# Substitutions in a minibinder against Enhancer of rudimentary homolog

Target, Enhancer of rudimentary homolog: MSHTILLVQPTKRPEGRTYADYESVNECMEGVCKMYEEHLKRMNPNSPSITYDISQLFDFIDDLADLSCLVYRADTQTYQPYNKDWIKEKIYVLLRRQAHQAGK

Starting binder: QNFKKGLRLIFSKNPKSGKLTLRLKSGDLEVTSEYDKDSSEMIDFVFDMLIALDKNDEAKAKKLLKEAENKKEIVRKFAKVFKDFYDKMFNQ

Predicted structure:
Amino acid sequence: MSHTILLVQPTKRPEGRTYADYESVNECMEGVCKMYEEHLKRMNPNSPSITYDISQLFDFIDDLADLSCLVYRADTQTYQPYNKDWIKEKIYVLLRRQAHQAGK
Amino acid sequence: QNFKKGLRLIFSKNPKSGKLTLRLKSGDLEVTSEYDKDSSEMIDFVFDMLIALDKNDEAKAKKLLKEAENKKEIVRKFAKVFKDFYDKMFNQ
Repeated sequence: MSHTILLVQPTKRPEGRTYADYESVNECMEGVCKMYEEHLKRMNPNSPSITYDISQLFDFIDDLADLSCLVYRADTQTYQPYNKDWIKEKIYVLLRRQAHQAGK
Repeated sequence: QNFKKGLRLIFSKNPKSGKLTLRLKSGDLEVTSEYDKDSSEMIDFVFDMLIALDKNDEAKAKKLLKEAENKKEIVRKFAKVFKDFYDKMFNQ
């Protein structure tokens, strides 16, 4: 369990910066996916289901002016910063894990 | 990112069964599978290929495609779609 802080800047305007905190990296990555899912719901409010293309999710992330996270490291008692590329890698880990769980 | 060049992986939940569906598209080629208890080999292949292609790792992608020839039919179906994208990416 690694406390994780997600930092989001949707546009170039720093006034739009937000953060959220999570109990783990996995929960943080779920939060990023949910942010995209809420974006899809706003764009398609009449759709009965959510279908998302991983390439479109990554395009959404790329279009954010900034997306980063701080992950607590118990061994150093510090927060390690990670960028969009690292977040995309962890989203692959999350989705692979979810796919395996769905196959049970 | 190579996904922006015509390879799409689409992840959705089947509203009738509640099961997850994985669809892979490259141009006009498409494969779809619902997940079940025997899907682990397919899932591992799909994500290993996606990572290799995203990293431009031609040697790894080629090895994965070769190994897929000896795997379950569903894996070979996904490999056929990935092969189409692989050829466009590295054999242009």

The structures and binding outcomes described here are all computational predictions, and none was measured.

## F3I and F47Q

Together, F3I and F47Q were predicted to destabilize the complex severely. In the starting design, F3 on the binder's first helix lay against target S55 and Y92, while F47 on its second helix rested on target Y92, L95 and R96. The variant could not be placed reliably on the target, so its contacts were unknown. Removing both aromatic rings probably cost nonpolar contact, although the damage could not be assigned to either substitution. The starting design remained the running best.

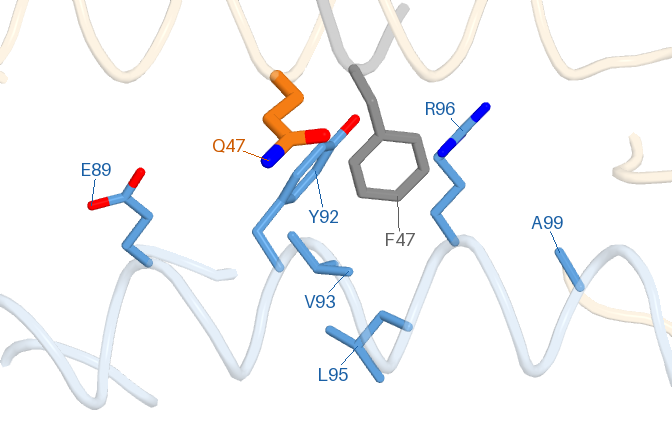
Binder substitution F47Q, with the old side chain in gray, the new one in orange, and target residues including Y92, L95 and R96 in blue. These views use one predicted model apiece and draw its polar contacts as dashes; the text counts only contacts that most of the models share.

## I10Y and D36N

The variant carrying I10Y and D36N was predicted to weaken binding and was set aside. I10, on the binder's first strand, had touched target T51, and the binder loop residue D36 had only grazed target G103. Tyrosine added bulk and a hydroxyl, while asparagine removed a negative charge. Without a dependable model of the new complex, the contacts could not show which change mattered.

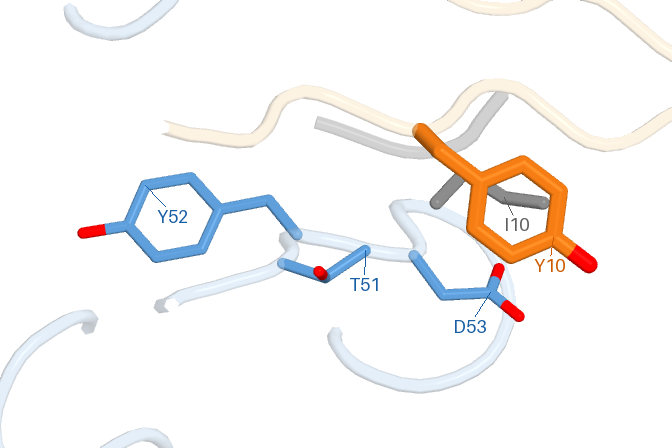
Binder substitution I10Y beside target T51, Y52 and D53.

## R8Y

On its own, R8Y was predicted to destabilize the complex. R8, also on the binder's first strand, had lain against target D53 and formed a salt bridge with it. The variant's binding geometry was uncertain, but a neutral tyrosine cannot replace the attraction between arginine and a carboxylate, which plausibly explained the loss. The running best kept R8.

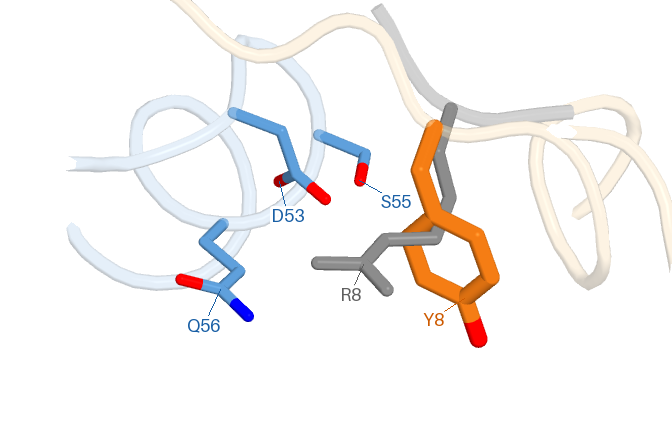
Binder substitution R8Y near target D53, S55 and Q56.

## I10F

I10F left predicted binding essentially unchanged. Where the binder's isoleucine had touched target T51, phenylalanine reached both T51 and D53. These small polar side chains offer little nonpolar surface, which may be why the longer reach brought no benefit. An aromatic ring was evidently tolerated here, so the earlier loss with I10Y and D36N more likely involved the hydroxyl, the loop substitution or both. I10 was retained.

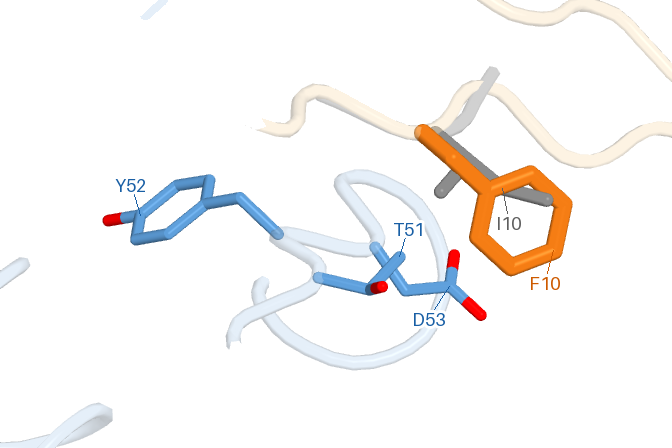
Binder substitution I10F alongside target T51, Y52 and D53.

## I43V

The predicted stability of the complex was about the same with I43V. On the binder's second helix, I43 sat against target A99 and H100, and valine preserved both contacts. Both side chains are nonpolar and branched near the backbone, so isoleucine's extra carbon appeared dispensable. The running best did not change.

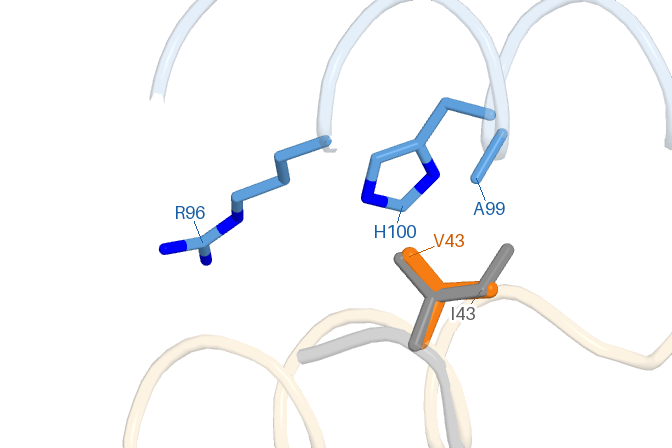
Binder substitution I43V near target R96, A99 and H100.

## I43K

At the same position, I43K was predicted to weaken binding. No trustworthy bound arrangement emerged to show what became of the contacts with target A99 and H100. Lysine introduced a flexible, charged side chain where isoleucine and valine had both fitted. Partly burying that charge, with the target's positive R96 nearby, was a likely cost, and the variant was dropped.

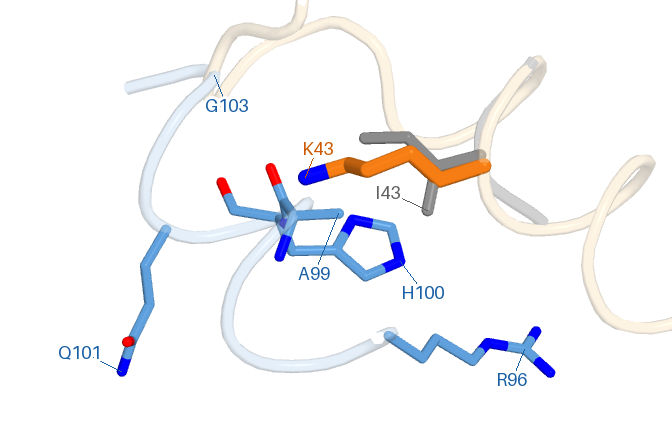
The I43K variant laid onto the earlier design's pose, with target residues including R96, A99 and H100.

## F47W

Enlarging the binder's ring with F47W was predicted to destabilize the complex. Phenylalanine had fitted against target Y92, L95 and R96, whereas the tryptophan variant could not be positioned with confidence. Tryptophan is also aromatic, so its size or shape may have been awkward in this particular design, though no contacts were available to confirm that. The starting design was still the running best.

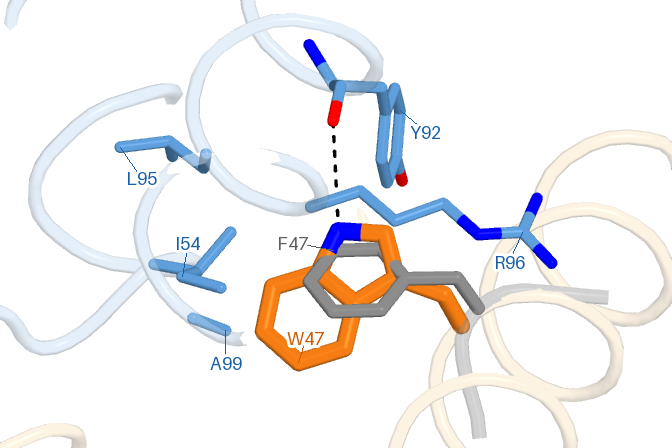
Binder substitution F47W among target I54, Y92, L95, R96 and A99.

## L50Y

L50Y was predicted to strengthen binding greatly, and the variant became the running best. Leucine at this position on the binder's second helix had contacted only target Y92. Tyrosine kept that contact and also reached target I54, spanning residues far apart in the target's sequence.

The surrounding interface changed too. Binder F11 came against target I54, binder D54 formed a hydrogen bond with target Y92, and binder K55 formed a salt bridge with target E89. A reasonable inference was that the longer aromatic side chain filled space that leucine had left open, helping the binder's strand and helix settle onto the target together.

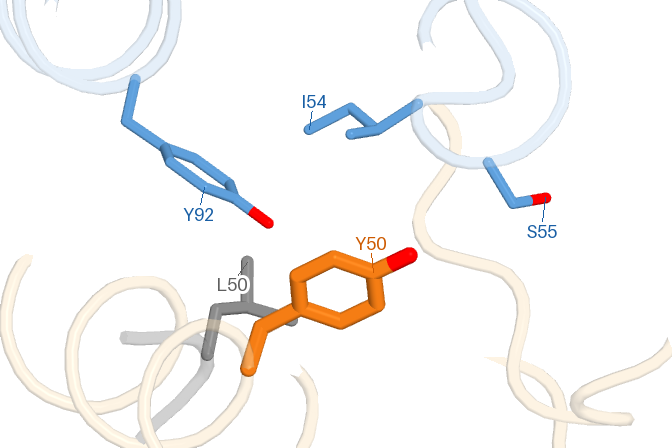
Binder substitution L50Y with target I54, S55 and Y92.

## Y35V and D44N

Added to the L50Y design, Y35V and D44N were predicted to stabilize the complex further, and both were carried forward. In a binder loop, Y35 had covered target A99 and A102, while the smaller valine touched only A102. On the binder's second helix, D44 had made a salt bridge with target R96 and a hydrogen bond with target H100. The neutral asparagine made hydrogen bonds with both.

Elsewhere, binder L20 gained contact with target A99, and binder P15 with target P48. Trimming the tyrosine may have let the binder sit more closely, with L20 taking over at A99. Because the substitutions arrived together, neither could be credited alone.

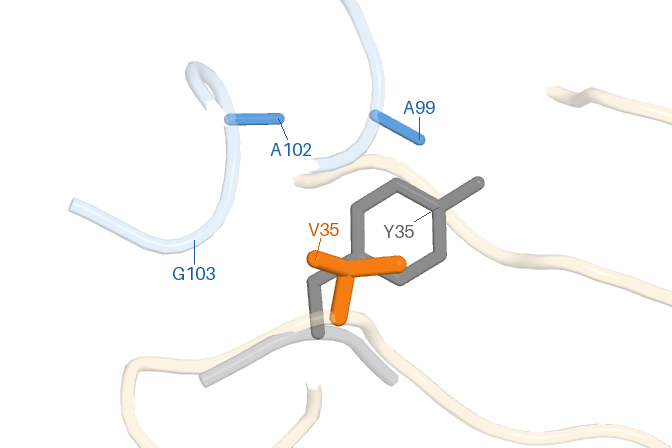
Binder substitution Y35V near target A99, A102 and G103.

## D36S and F47Q

Combining D36S with F47Q was predicted to weaken binding sharply, and neither was kept. Binder D36 had made only glancing contact with target G103, whereas binder F47 had lain against target Y92, L95 and R96. The variant had no reliable placement. F47Q had now appeared in large losses with different partners, which suggested, without isolating it, that a polar amide was a poor substitute for the ring.

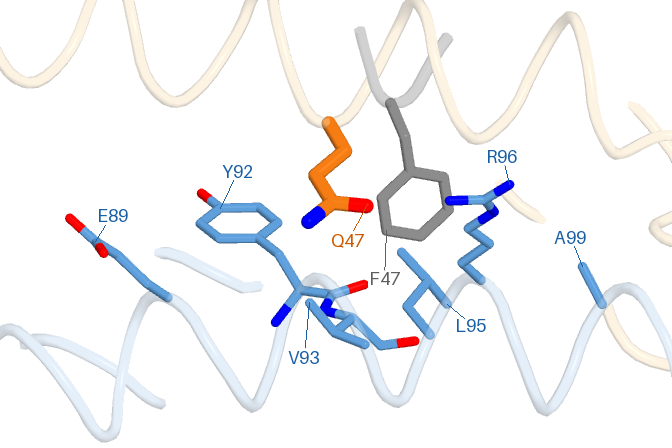
Binder substitution F47Q with target residues including E89, Y92, L95 and R96.

## K37Q and F47W

With K37Q and F47W, predicted binding stayed level with the running best. In the binder loop, Q37 preserved the hydrogen bond that K37 had made with target G103, a bond involving only backbone atoms. Binder W47 kept the contacts with target Y92, L95 and R96, extended to A99, and formed a hydrogen bond with the backbone of Y92.

Farther away, binder K13 gained a salt bridge with target E37 and hydrogen bonds with target Y52 and Q98. However, binder L9 lost its packing against target I54, and binder P15 no longer rested on target P48 and S49. These gains and losses may have cancelled. Tryptophan had been unfavorable in the starting design, so its fit seemed to depend on the rest of the binder. Neither substitution was adopted.

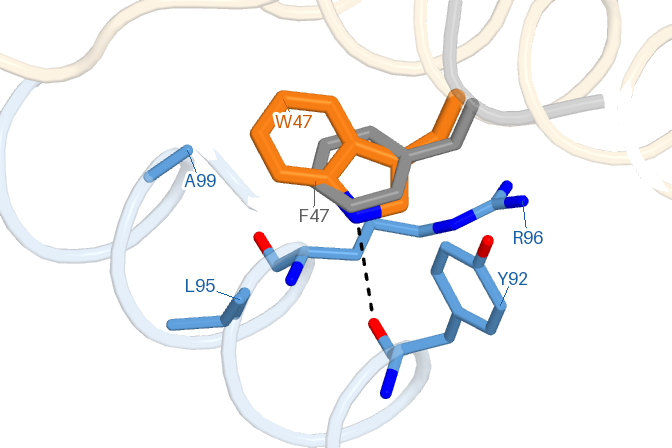
Binder substitution F47W beside target Y92, L95, R96 and A99.

## K13S

K13S was predicted neither to stabilize nor to destabilize the complex appreciably. K13, on the binder's first strand, had shared a backbone hydrogen bond with target I50, while serine only brushed target S49 and I50. Binder R8 meanwhile gained packing against target D53, perhaps offsetting the loss. The running best kept its lysine.

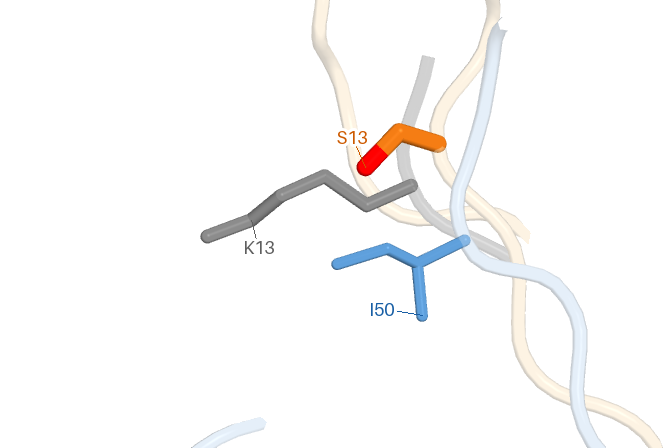
Binder substitution K13S next to target I50.

## F47R

F47R was predicted to destabilize the complex severely and was discarded. The binder's phenylalanine had contacted target Y92, L95 and R96, and no credible bound geometry was obtained for the variant. Arginine probably imposed a double penalty, placing a charge against a largely nonpolar surface and bringing it near the like charge of target R96.

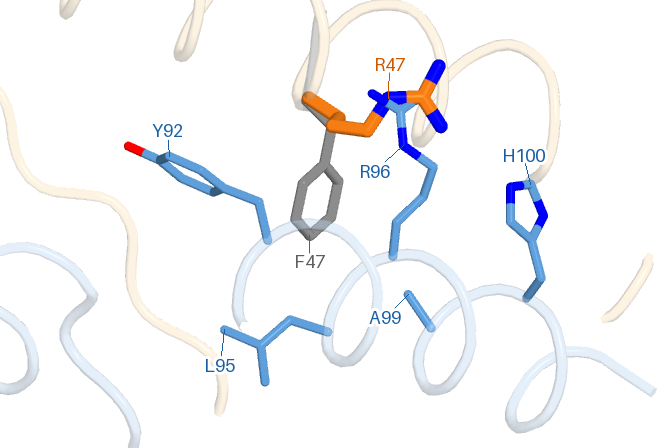
The F47R variant laid onto the earlier design's pose, with target Y92, L95, R96, A99 and H100.

## I43V and F47E

A large weakening of binding was predicted for I43V with F47E, leaving the running best as it was. Binder I43 had met target A99 and H100, next to the patch covered by binder F47, but the variant's contacts could not be established. Since I43V alone had been neutral in the starting design, F47E was the likelier cause. Glutamate might in principle have paired with target R96, yet variants with positive, negative and neutral polar replacements had all fared badly. The patch appeared to need a broad nonpolar face.

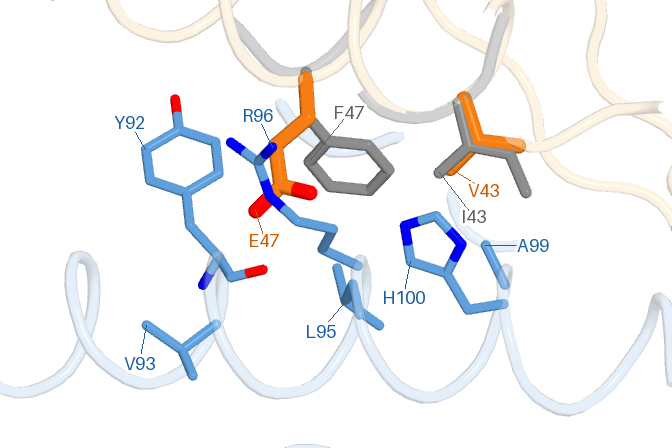
The variant with F47E and I43V laid onto the earlier design's pose, with target residues including Y92, L95, R96, A99 and H100.

## S12T

Predicted binding hardly changed with S12T. On the binder's first strand, S12 had only skimmed target I50 and T51, and threonine made similarly faint contact with these and with target S49. The substitution kept a hydroxyl and added a methyl group that apparently found little to cover. It was not carried forward.

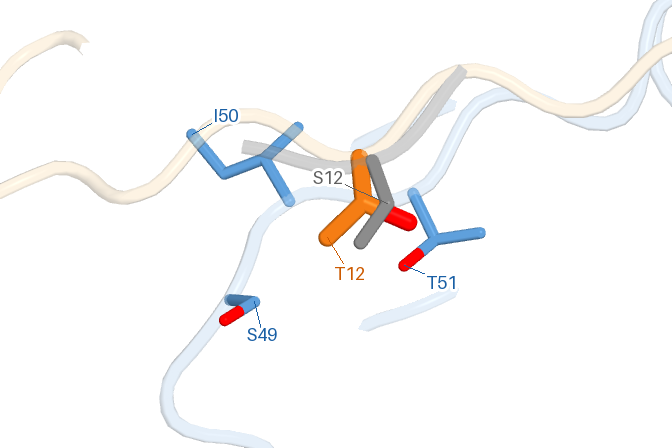
Binder substitution S12T beside target S49, I50 and T51.

## K37S

K37S had no clear effect on the predicted stability of the complex. The binder loop retained its backbone hydrogen bond with target G103, and binder R8 gained packing against target D53. Lysine, glutamine and serine had all supported the loop's bond, suggesting that backbone position mattered more here than side-chain identity. K37 stayed in the running best.

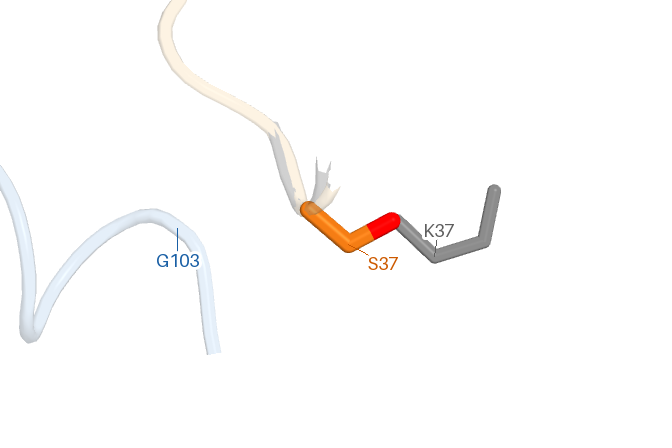
Binder substitution K37S next to target G103.

## P15L and N44D

The pair P15L and N44D was predicted to leave binding about the same. In the loop after the binder's first strand, P15 had rested on target P48 and S49. Leucine kept those contacts, reached target I50 and made a backbone hydrogen bond with target P48. Unlike proline, leucine has a backbone NH available for such a bond.

Restoring aspartate at binder position 44 brought back the salt bridge with target R96 and kept the hydrogen bond with target H100. The contacts did not explain why these additions gave no net gain, and neither substitution was kept.

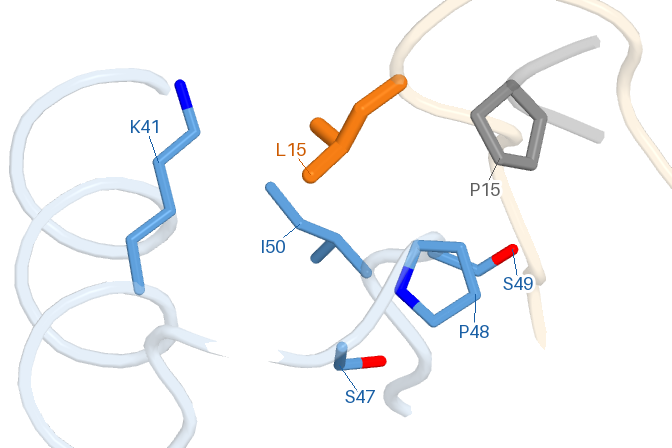
Binder substitution P15L near target K41, S47, P48, S49 and I50.

## P15Y

P15Y was predicted to strengthen binding, making this variant the running best. Like leucine, tyrosine retained proline's contacts with target P48 and S49, reached I50 and formed the backbone hydrogen bond with P48. It also lay against target K41 and made a hydrogen bond with the backbone of target S47.

Nearby, binder K13 gained a salt bridge with target E37, along with packing and a hydrogen bond to target Y52. Tyrosine's broad ring and polar tip probably suited a site offering both side-chain surface and exposed backbone, and may have helped seat the adjoining binder strand.

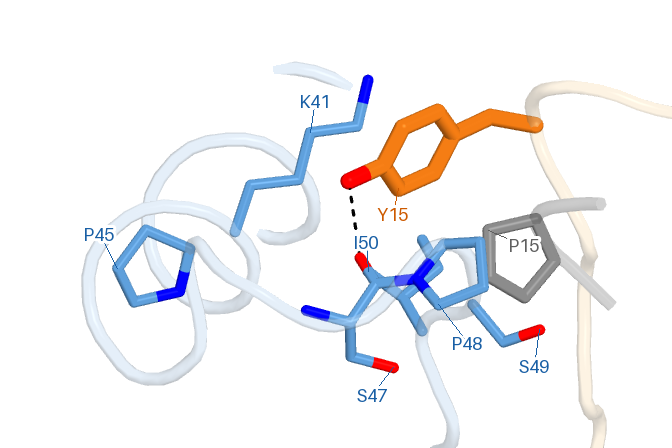
Binder substitution P15Y, with the old binder laid onto the new pose, among target K41, P45, S47, P48, S49 and I50.

## S12T in the P15Y design

In this new setting, S12T again left the predicted stability essentially unchanged. Binder S12 now lay against target T51 and formed a hydrogen bond with it. Threonine preserved the bond but not the packing, and binder Y15 lost contact with target I50. The retained hydroxyl may have been enough to make the exchange tolerable, but it offered no advantage, so serine stayed.

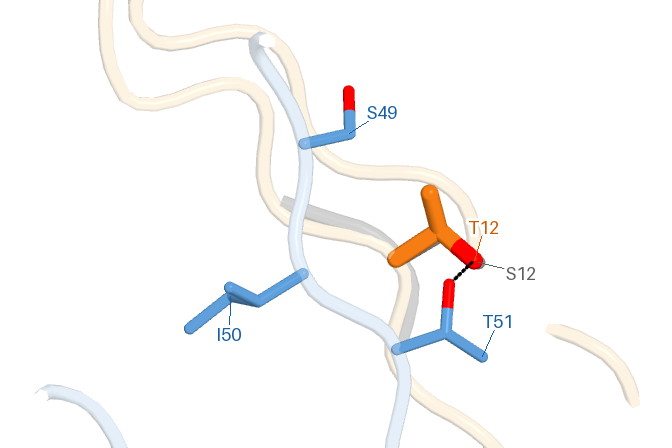
Binder substitution S12T with target S49, I50 and T51.

## The best design

The best design overall carried P15Y, Y35V, D44N and L50Y, which together were predicted to strengthen binding greatly over the starting design.

Final binder: QNFKKGLRLIFSKNYKSGKLTLRLKSGDLEVTSEVDKDSSEMINFVFDMYIALDKNDEAKAKKLLKEAENKKEIVRKFAKVFKDFYDKMFNQ

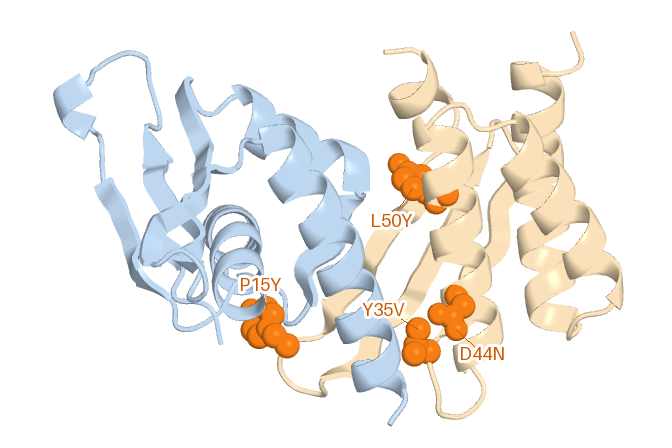
The whole final complex, with the target in pale blue, the binder in pale orange, and the side chains that differ from the start as orange spheres.

## What this target wants from a binder

The predictions favored aromatic side chains on the binder's second helix. Tyrosine at position 50, spanning target I54 and Y92, gave the largest improvement. Phenylalanine at binder position 47 was the dependable choice against target L95 and R96, with tryptophan tolerated in only one setting. Binder position 43 suited a branched nonpolar residue, isoleucine or valine, against target A99 and H100. Polar contacts surrounded this core in the final model, joining binder N44 to target R96 and H100, binder D48 to target R96, binder D54 to target Y92, and binder K55 to target E89, although none was tested alone.

Along the binder's first strand, the favored design paired the backbones of L9, F11 and K13 with those of target I54, Y52 and I50. The predictions preferred arginine to tyrosine at binder position 8, opposite target D53, and tyrosine to proline at binder position 15, against the target loop around P48. Valine at binder position 35 was favored in combination with N44. Binder positions 10, 12, 13 and 37 accepted some substitutions without benefit.

Above all, the predictions argued against polar or charged side chains at binder position 47. They also disfavored lysine at position 43, and gave no reason to choose a variant merely for having more contacts, since added contacts often left predicted binding unchanged.